# Substitutions in a minibinder against a hemerythrin-like protein

The target is a hemerythrin-like domain-containing protein from Alphaproteobacteria.

Target sequence: MNHLSLHILQTLHQEHLAIMSLLERLEDLLGQNGPDRAPASDSGQIKGILEELVNVMENEISNHYAFEEGHLFPRFSQLADAGIPMMLKGEHDAIRPLAKRITELARAALAGGFTAETWREFHSFGMELVEREVFHVQKEEMGFLPGLQHMLDPAEDPALVAAYAAIKNGG

Starting binder sequence: MEEEIEELIEKLEELLKGYSPELAKEVRSLVRRLRKHGSKEDLIFLIYMIILALKFGDEEMVENVIKFFSKQIEIAEEEEEED

The predicted pose of the binder on its target:
Amino acid sequence: MNHLSLHILQTLHQEHLAIMSLLERLEDLLGQNGPDRAPASDSGQIKGILEELVNVMENEISNHYAFEEGHLFPRFSQLADAGIPMMLKGEHDAIRPLAKRITELARAALAGGFTAETWREFHSFGMELVEREVFHVQKEEMGFLPGLQHMLDPAEDPALVAAYAAIKNGG
Amino acid sequence: MEEEIEELIEKLEELLKGYSPELAKEVRSLVRRLRKHGSKEDLIFLIYMIILALKFGDEEMVENVIKFFSKQIEIAEEEEEED
């Protein structure tokens, strides 16, 4: 699956692997604890998932989306089509509010645990986030990144790496 | 959206002429099934991805796209049977 030679694409792929791993653990938590059965939030495993969720949603996904939108979608549109970037952008726009809300709920749970109501809300938003982000990542992995690998001039790779580093430092 | 879909299908059919009848048949079957069971957004994304992969002659990319959407269609078909 991963035959990406450009460093910038390898970086995005590694971020996708980390995001998928987190989403798998979140999905397991939500499956083991139905919406009416809040888990004990003093569990080290649950605390770890919540802490990683906050970090990934606020830092990694935000920077990842901003880089794709600012630097990759315009290039893809020029080199191939605007359709794929437009659809992926629409998915980003649907996921951002889910990521924001799940982060607020995760922080509240880290500070004072889940109530029955906050767990039910977390469970609902968590299920939607997993569904949308898993599907979104899979689309990028099967088509968007391989397409860029075919189309990007390898000479642009260092500049793209630098542009992403700049986003991470400003964010 | 329907006009965009028809234009994309025309482009897809033109590209498929350069490929084996077996691949073309598999792609057409997938498009037909996704059109019946999937969302219009997923159908458009599928067609764009296949067109891109065919233009590059990247058969692995074509197979990966087919595999992914075939799984999505199977899930949708199972849910319809439960109704």
């Amino acid at each position: 699956m991963n035959h990406l030679s450009l460093h910038i694409l390898q970086t995005l792929h590694q971020e996708h692997l980390a995001i998928m791993s987190l989403l798998e653990r979140l999905e397991d938590l939500l499956g083991q604890n139905g919406p009416d059965r809040a888990p004990a939030s003093d569990s080290g495993q649950i605390k770890g998932i919540l802490e990683e969720l906050v970090n990934v949603m606020e830092n990694e996904i935000s920077n990842h989306y901003a880089f794709e939108e600012g630097h990759l979608f315009p290039r893809f549109s020029q080199l191939a089509d605007a359709g794929i970037p437009m659809m992926l952008k629409g998915e980003h726009d649907a996921i951002r509010p889910l990521a924001k809300r799940i982060t607020e709920l995760a922080r509240a749970a880290l500070a004072g645990g889940f109530t029955a109501e906050t767990w039910r809300e977390f469970h609902s938003f968590g299920m939607e986030l997993v569904e949308r982000e898993v599907f979104h990542v899979q689309k990028e992995e099967m088509g968007f990144l391989p397409g860029l690998q075919h189309m990007l001039d390898p000479a642009e790779d260092p500049a793209l790496v630098a542009a992403y580093a700049a986003i991470k430092n400003g964010g | 959206m329907e006009e965009e879909i028809e234009e994309l299908i025309e482009k897809l059919e033109e590209l498929l002429k350069g490929y084996s009848p077996e691949l073309a048949k598999e792609v057409r079957s997938l498009v037909r099934r996704l059109r019946k069971h999937g969302s219009k957004e997923d159908l458009i994304f599928l067609i764009y991805m296949i067109i891109l992969a065919l233009k590059f002659g990247d058969e692995e990319m074509v197979e990966n796209v087919i595999k992914f959407f075939s799984k999505q269609i199977e899930i949708a078909e199972e849910e319809e049977e439960e109704d």

All structures and binding outcomes here are computed predictions rather than measurements.

## Round 1

Does changing the binder's Phe68 to Leu damage binding?

Result: It doesn't; predicted binding improves, and this variant becomes the parent sequence. On helix 4, leucine keeps the ring's contacts with target Phe135, Gln138 and Met142 and adds Lys139.

Nearby, binder Asn64 gains contact with target Met142, and binder Phe69 with target Phe135 and Lys139. Binder Asp42 loses its salt bridge to that lysine, and binder Val65 leaves the methionine. The smaller hydrophobic side chain may let the helix settle better, outweighing those losses.

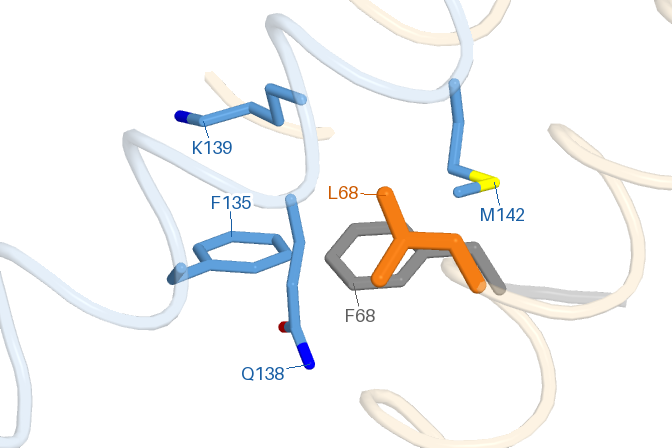
Binder Phe68 to Leu, with the old side chain gray, the new one orange, and target Phe135, Gln138, Lys139 and Met142 blue. Only one of the repeated predictions is pictured each time, with dashes for its possible hydrogen bonds; only those that persist from model to model count as bonds in the text.

## Round 2

Are the binder substitutions Glu60 to Val and Asn64 to Val together expected to enhance or reduce affinity?

Result: They are expected to reduce it greatly, so the parent stays. These helix 4 residues originally rest against target Asn2 and Met142, respectively. The variant cannot be placed reliably on the target, leaving no new contacts to interpret. Valine lacks their polar groups and suits helices relatively poorly, which may matter, but neither substitution can be blamed alone.

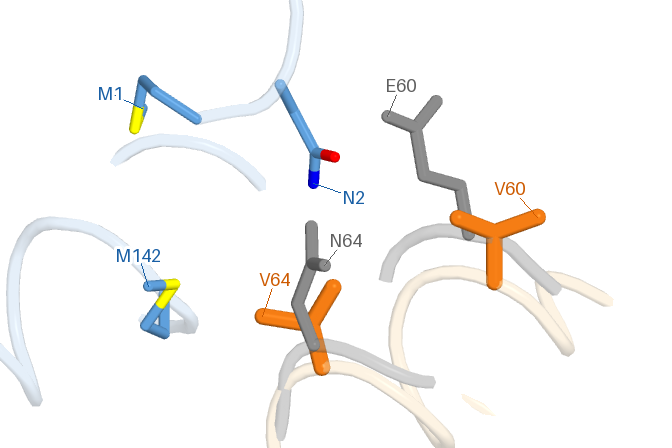
Binder Asn64 to Val and Glu60 to Val, with target Met1, Asn2 and Met142.

## Round 3

With Val31 changed to Ile, is the binder at least as good as the parent sequence?

Result: Yes, it is predicted to match the parent, which is retained. Neither side chain at this helix 2 position steadily touches the target. Binder Val65 regains target Met142, without evident benefit.

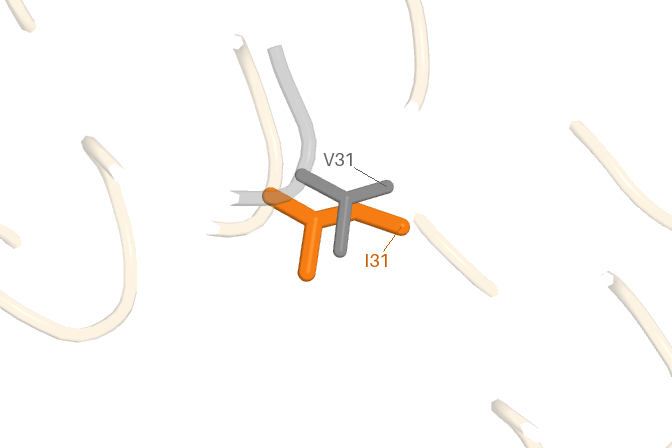
Binder Val31 to Ile, with no target residue close enough to draw.

## Round 4

Does binding suffer when the binder carries Tyr48 to Arg and Phe56 to Leu?

Result: It doesn't; modelled binding improves, and both helix 3 substitutions enter the parent sequence. Tyrosine lies against target Asp81, Gly83 and Ile84. Arginine keeps the latter two contacts and forms a salt bridge with the aspartate.

Binder Leu56 retains target His150 but gives up Met151, while binder Val65 regains target Met142. The new charge pair is a plausible source of the gain, although neither substitution is tested separately.

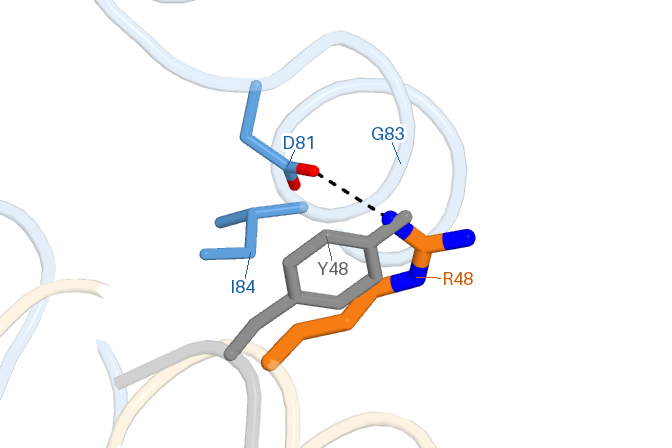
Binder Tyr48 to Arg, with target Asp81, Gly83 and Ile84.

## Round 5

Should affinity rise or fall with Asp58 to Gly and Val65 to Ile in the binder?

Result: It is expected to fall, and both are dropped. In a loop, Asp58 touches and hydrogen-bonds to target His150, whereas glycine makes no lasting contact. On helix 4, Val65 packs against target Met142, which the larger isoleucine only grazes. Binder Leu56 gains target Met151, apparently too little to compensate. The lost hydrogen bond, a looser loop or poorer packing could each contribute.

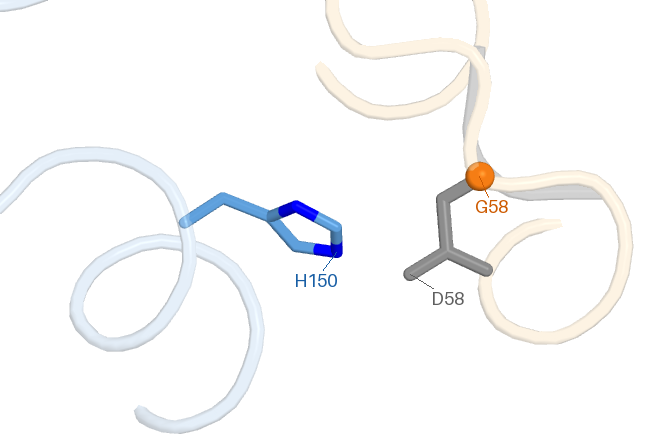
Binder Asp58 to Gly, with target His150.

## Round 6

The parent sequence sets the bar. Does a binder with Gln72 to His reach it?

Result: Yes, predicted binding is about equal, and the parent stays. Both side chains sit against target Phe135 from helix 4, suggesting that a ring adds little to this contact.

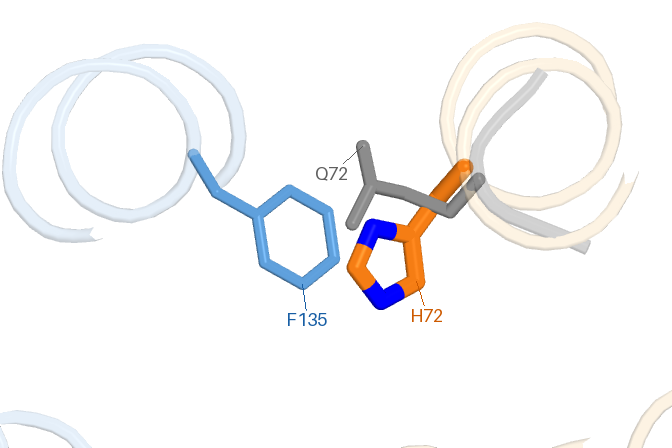
Binder Gln72 to His, with target Phe135.

## Round 7

Does changing the binder's Met1 to Ser harm binding?

Result: It doesn't; computed binding is stable, and the parent is kept. This end of the chain makes no persistent target contact with either residue.

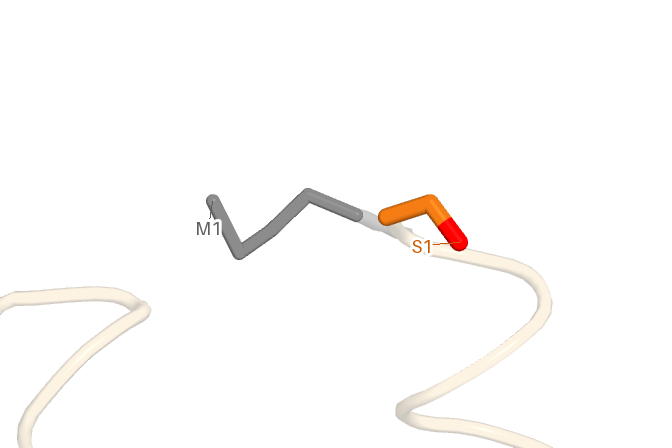
Binder Met1 to Ser, with no target residue nearby.

## Round 8

Is Met61 to Ile in the binder expected to enhance or reduce affinity?

Result: It is expected to do neither, and is not adopted. On helix 4, methionine touches target Gly143 and Pro146, while the shorter, branched isoleucine reaches only the proline. Its contact with the glycine therefore seems dispensable.

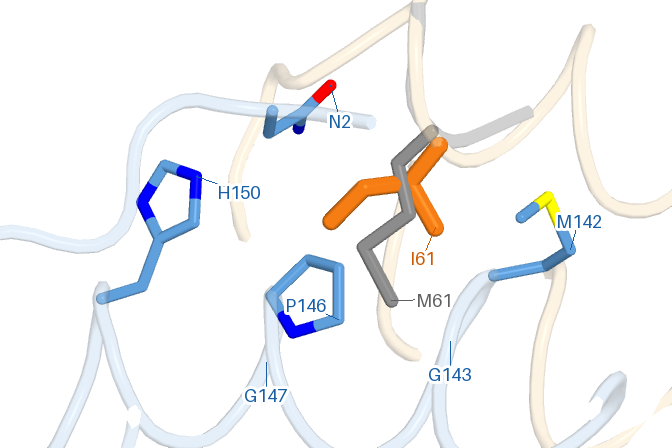
Binder Met61 to Ile, with target Asn2, Met142, Gly143, Pro146, Gly147 and His150.

## Round 9

Does a binder with Glu10 to Ala measure up to the parent sequence?

Result: Yes, it matches the parent in prediction without replacing it. This helix 1 position has no steady target contact before or after, so its charge probably matters little to the interface.

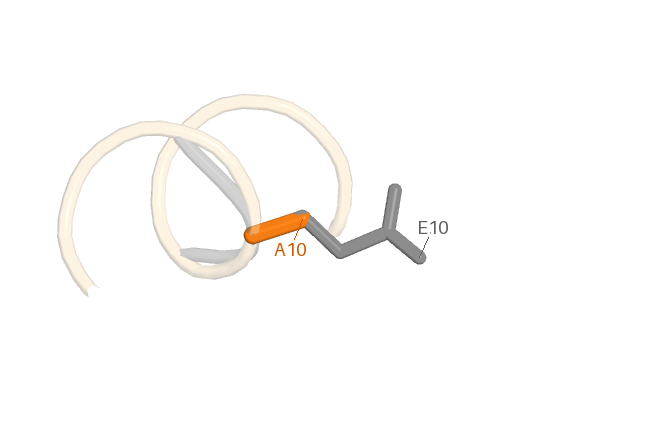
Binder Glu10 to Ala, with no target residue in range.

## Round 10

Do the binder substitutions Leu30 to Val and Glu82 to Ala weaken binding?

Result: They don't; predicted binding holds, and the parent stays. Both positions, on helices 2 and 4 respectively, remain outside the interface.

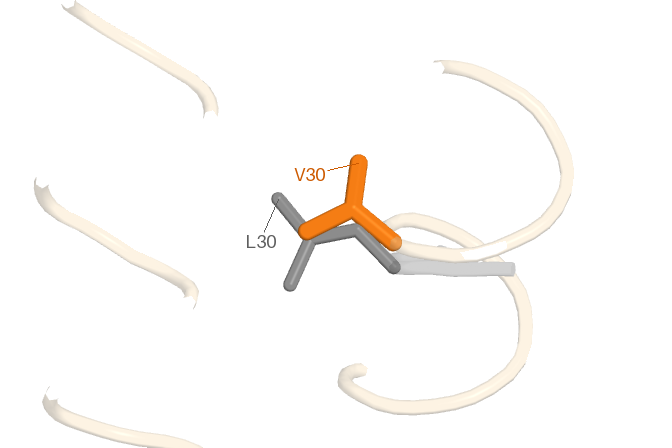
Binder Leu30 to Val, with no target residue close by.

## Round 11

Should changing the binder's Leu12 to Val raise or lower affinity?

Result: Neither is expected, so the parent is unchanged. Leucine and valine alike lack stable target contacts here, and helix 1 appears to tolerate the smaller side chain.

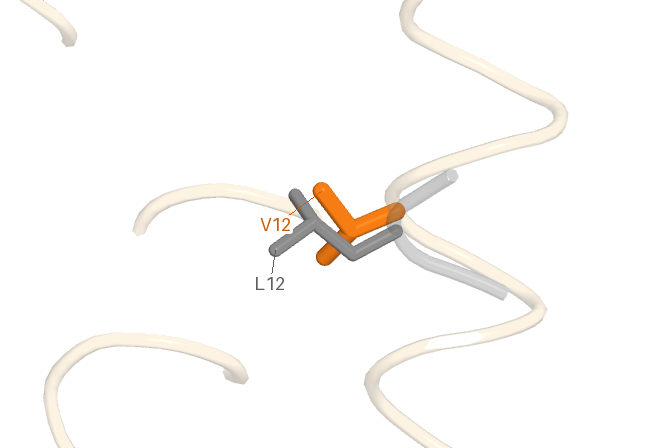
Binder Leu12 to Val, with no target residue near enough to show.

## Round 12

Is a binder with Lys25 to Ser at least the equal of the parent sequence?

Result: Yes, the two are modelled as about equal, and the parent remains. The helix 2 lysine has no regular partner on the target, and serine finds none.

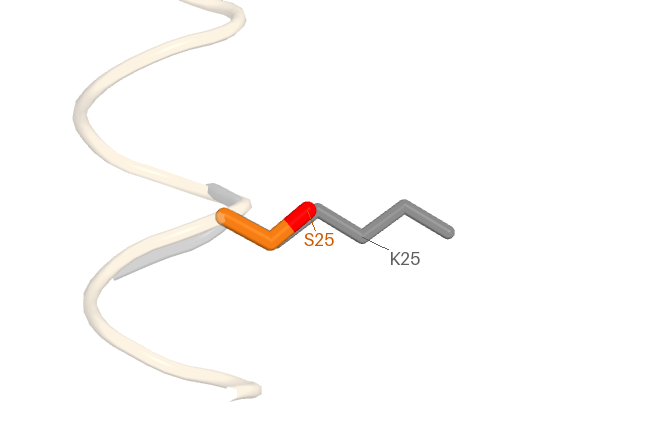
Binder Lys25 to Ser, with no target residue in view.

## Round 13

Is binding damaged by combining Pro21 to Glu with Met61 to Ile in the binder?

Result: It isn't; computed binding is steady, and neither is carried forward. Position 21, on helix 2, stays out of the interface. As in round 8, binder Ile61 keeps target Pro146 and loses Gly143 at no apparent cost.

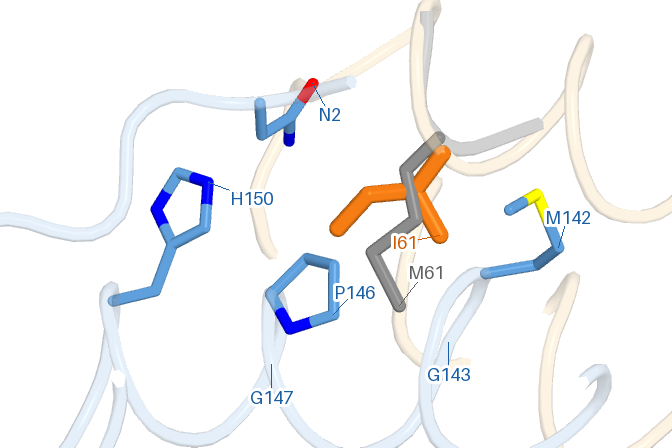
Binder Met61 to Ile, beside target Asn2, Met142, Gly143, Pro146, Gly147 and His150.

## Round 14

Are Glu41 to Tyr and Phe69 to Gln in the binder expected to strengthen or weaken affinity?

Result: They are expected to weaken it, so the parent stands. On helix 3, tyrosine keeps glutamate's contact with target Met87 and adds a hydrogen bond to its backbone. It also touches and hydrogen-bonds to target Glu91.

On helix 4, however, glutamine loses phenylalanine's packing against target Phe135 and Lys139. Losing that hydrophobic contact may outweigh the new hydrogen bonds, though the two effects cannot be separated.

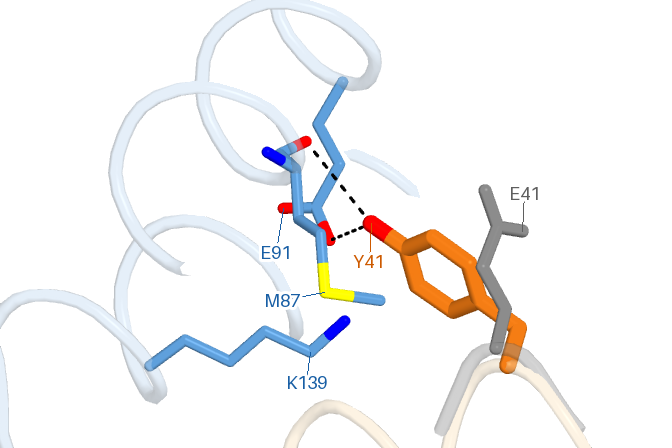
Binder Glu41 to Tyr, with target Met87, Glu91 and Lys139.

## Round 15

Does a binder with Ser29 to Asn and Gln72 to His meet the standard of the parent sequence?

Result: Yes, it is predicted to match it, and the parent is kept. Neither residue at position 29, on helix 2, engages the target, while histidine again preserves glutamine's contact with target Phe135.

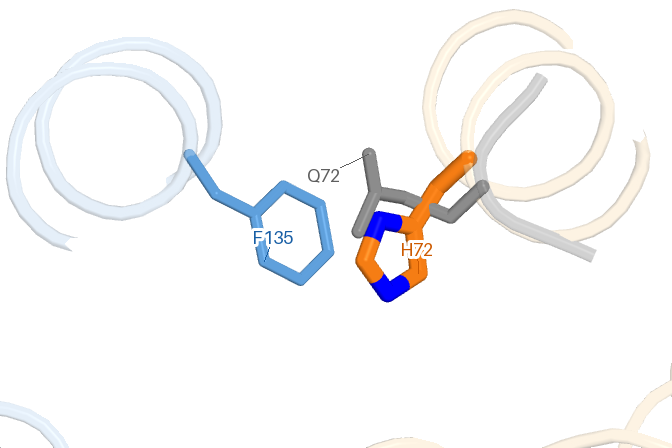
Binder Gln72 to His, beside target Phe135.

## Which design comes out best?

The best design carries Phe68 to Leu, Tyr48 to Arg and Phe56 to Leu. It is predicted to bind far better than the start, with a confidently modelled interface.

Final binder sequence: MEEEIEELIEKLEELLKGYSPELAKEVRSLVRRLRKHGSKEDLIFLIRMIILALKLGDEEMVENVIKLFSKQIEIAEEEEEED

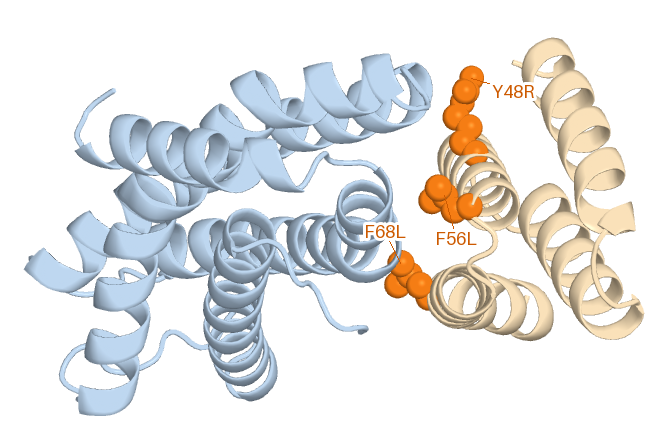
The final complex, with the target pale blue, the binder pale orange, and side chains that differ from the start as orange spheres.

## What does this target want from a binder?

The predictions favor a largely hydrophobic face on helices 3 and 4, supported by specific polar contacts. On helix 3, binder Ile44, Phe45, Met49 and Leu52 cover target Phe76, Ile84, Met87 and Leu88, though none is varied here. Binder Arg48, opposite target Asp81, is favored together with Leu56 against target His150.

On helix 4, leucine is favored over phenylalanine at binder position 68, where it joins Val65 and Phe69 on the patch around target Phe135, Lys139 and Met142. Binder position 61 accepts methionine or isoleucine, and 72 glutamine or histidine.

The predictions also favor keeping the binder's hydrogen-bonding Asp58 and polar Glu60 and Asn64. The binder changes to avoid are known only as pairs: Gly58 with Ile65, Tyr41 with Gln69, and especially valines at 60 and 64. The substitutions tried away from the interface make little predicted difference.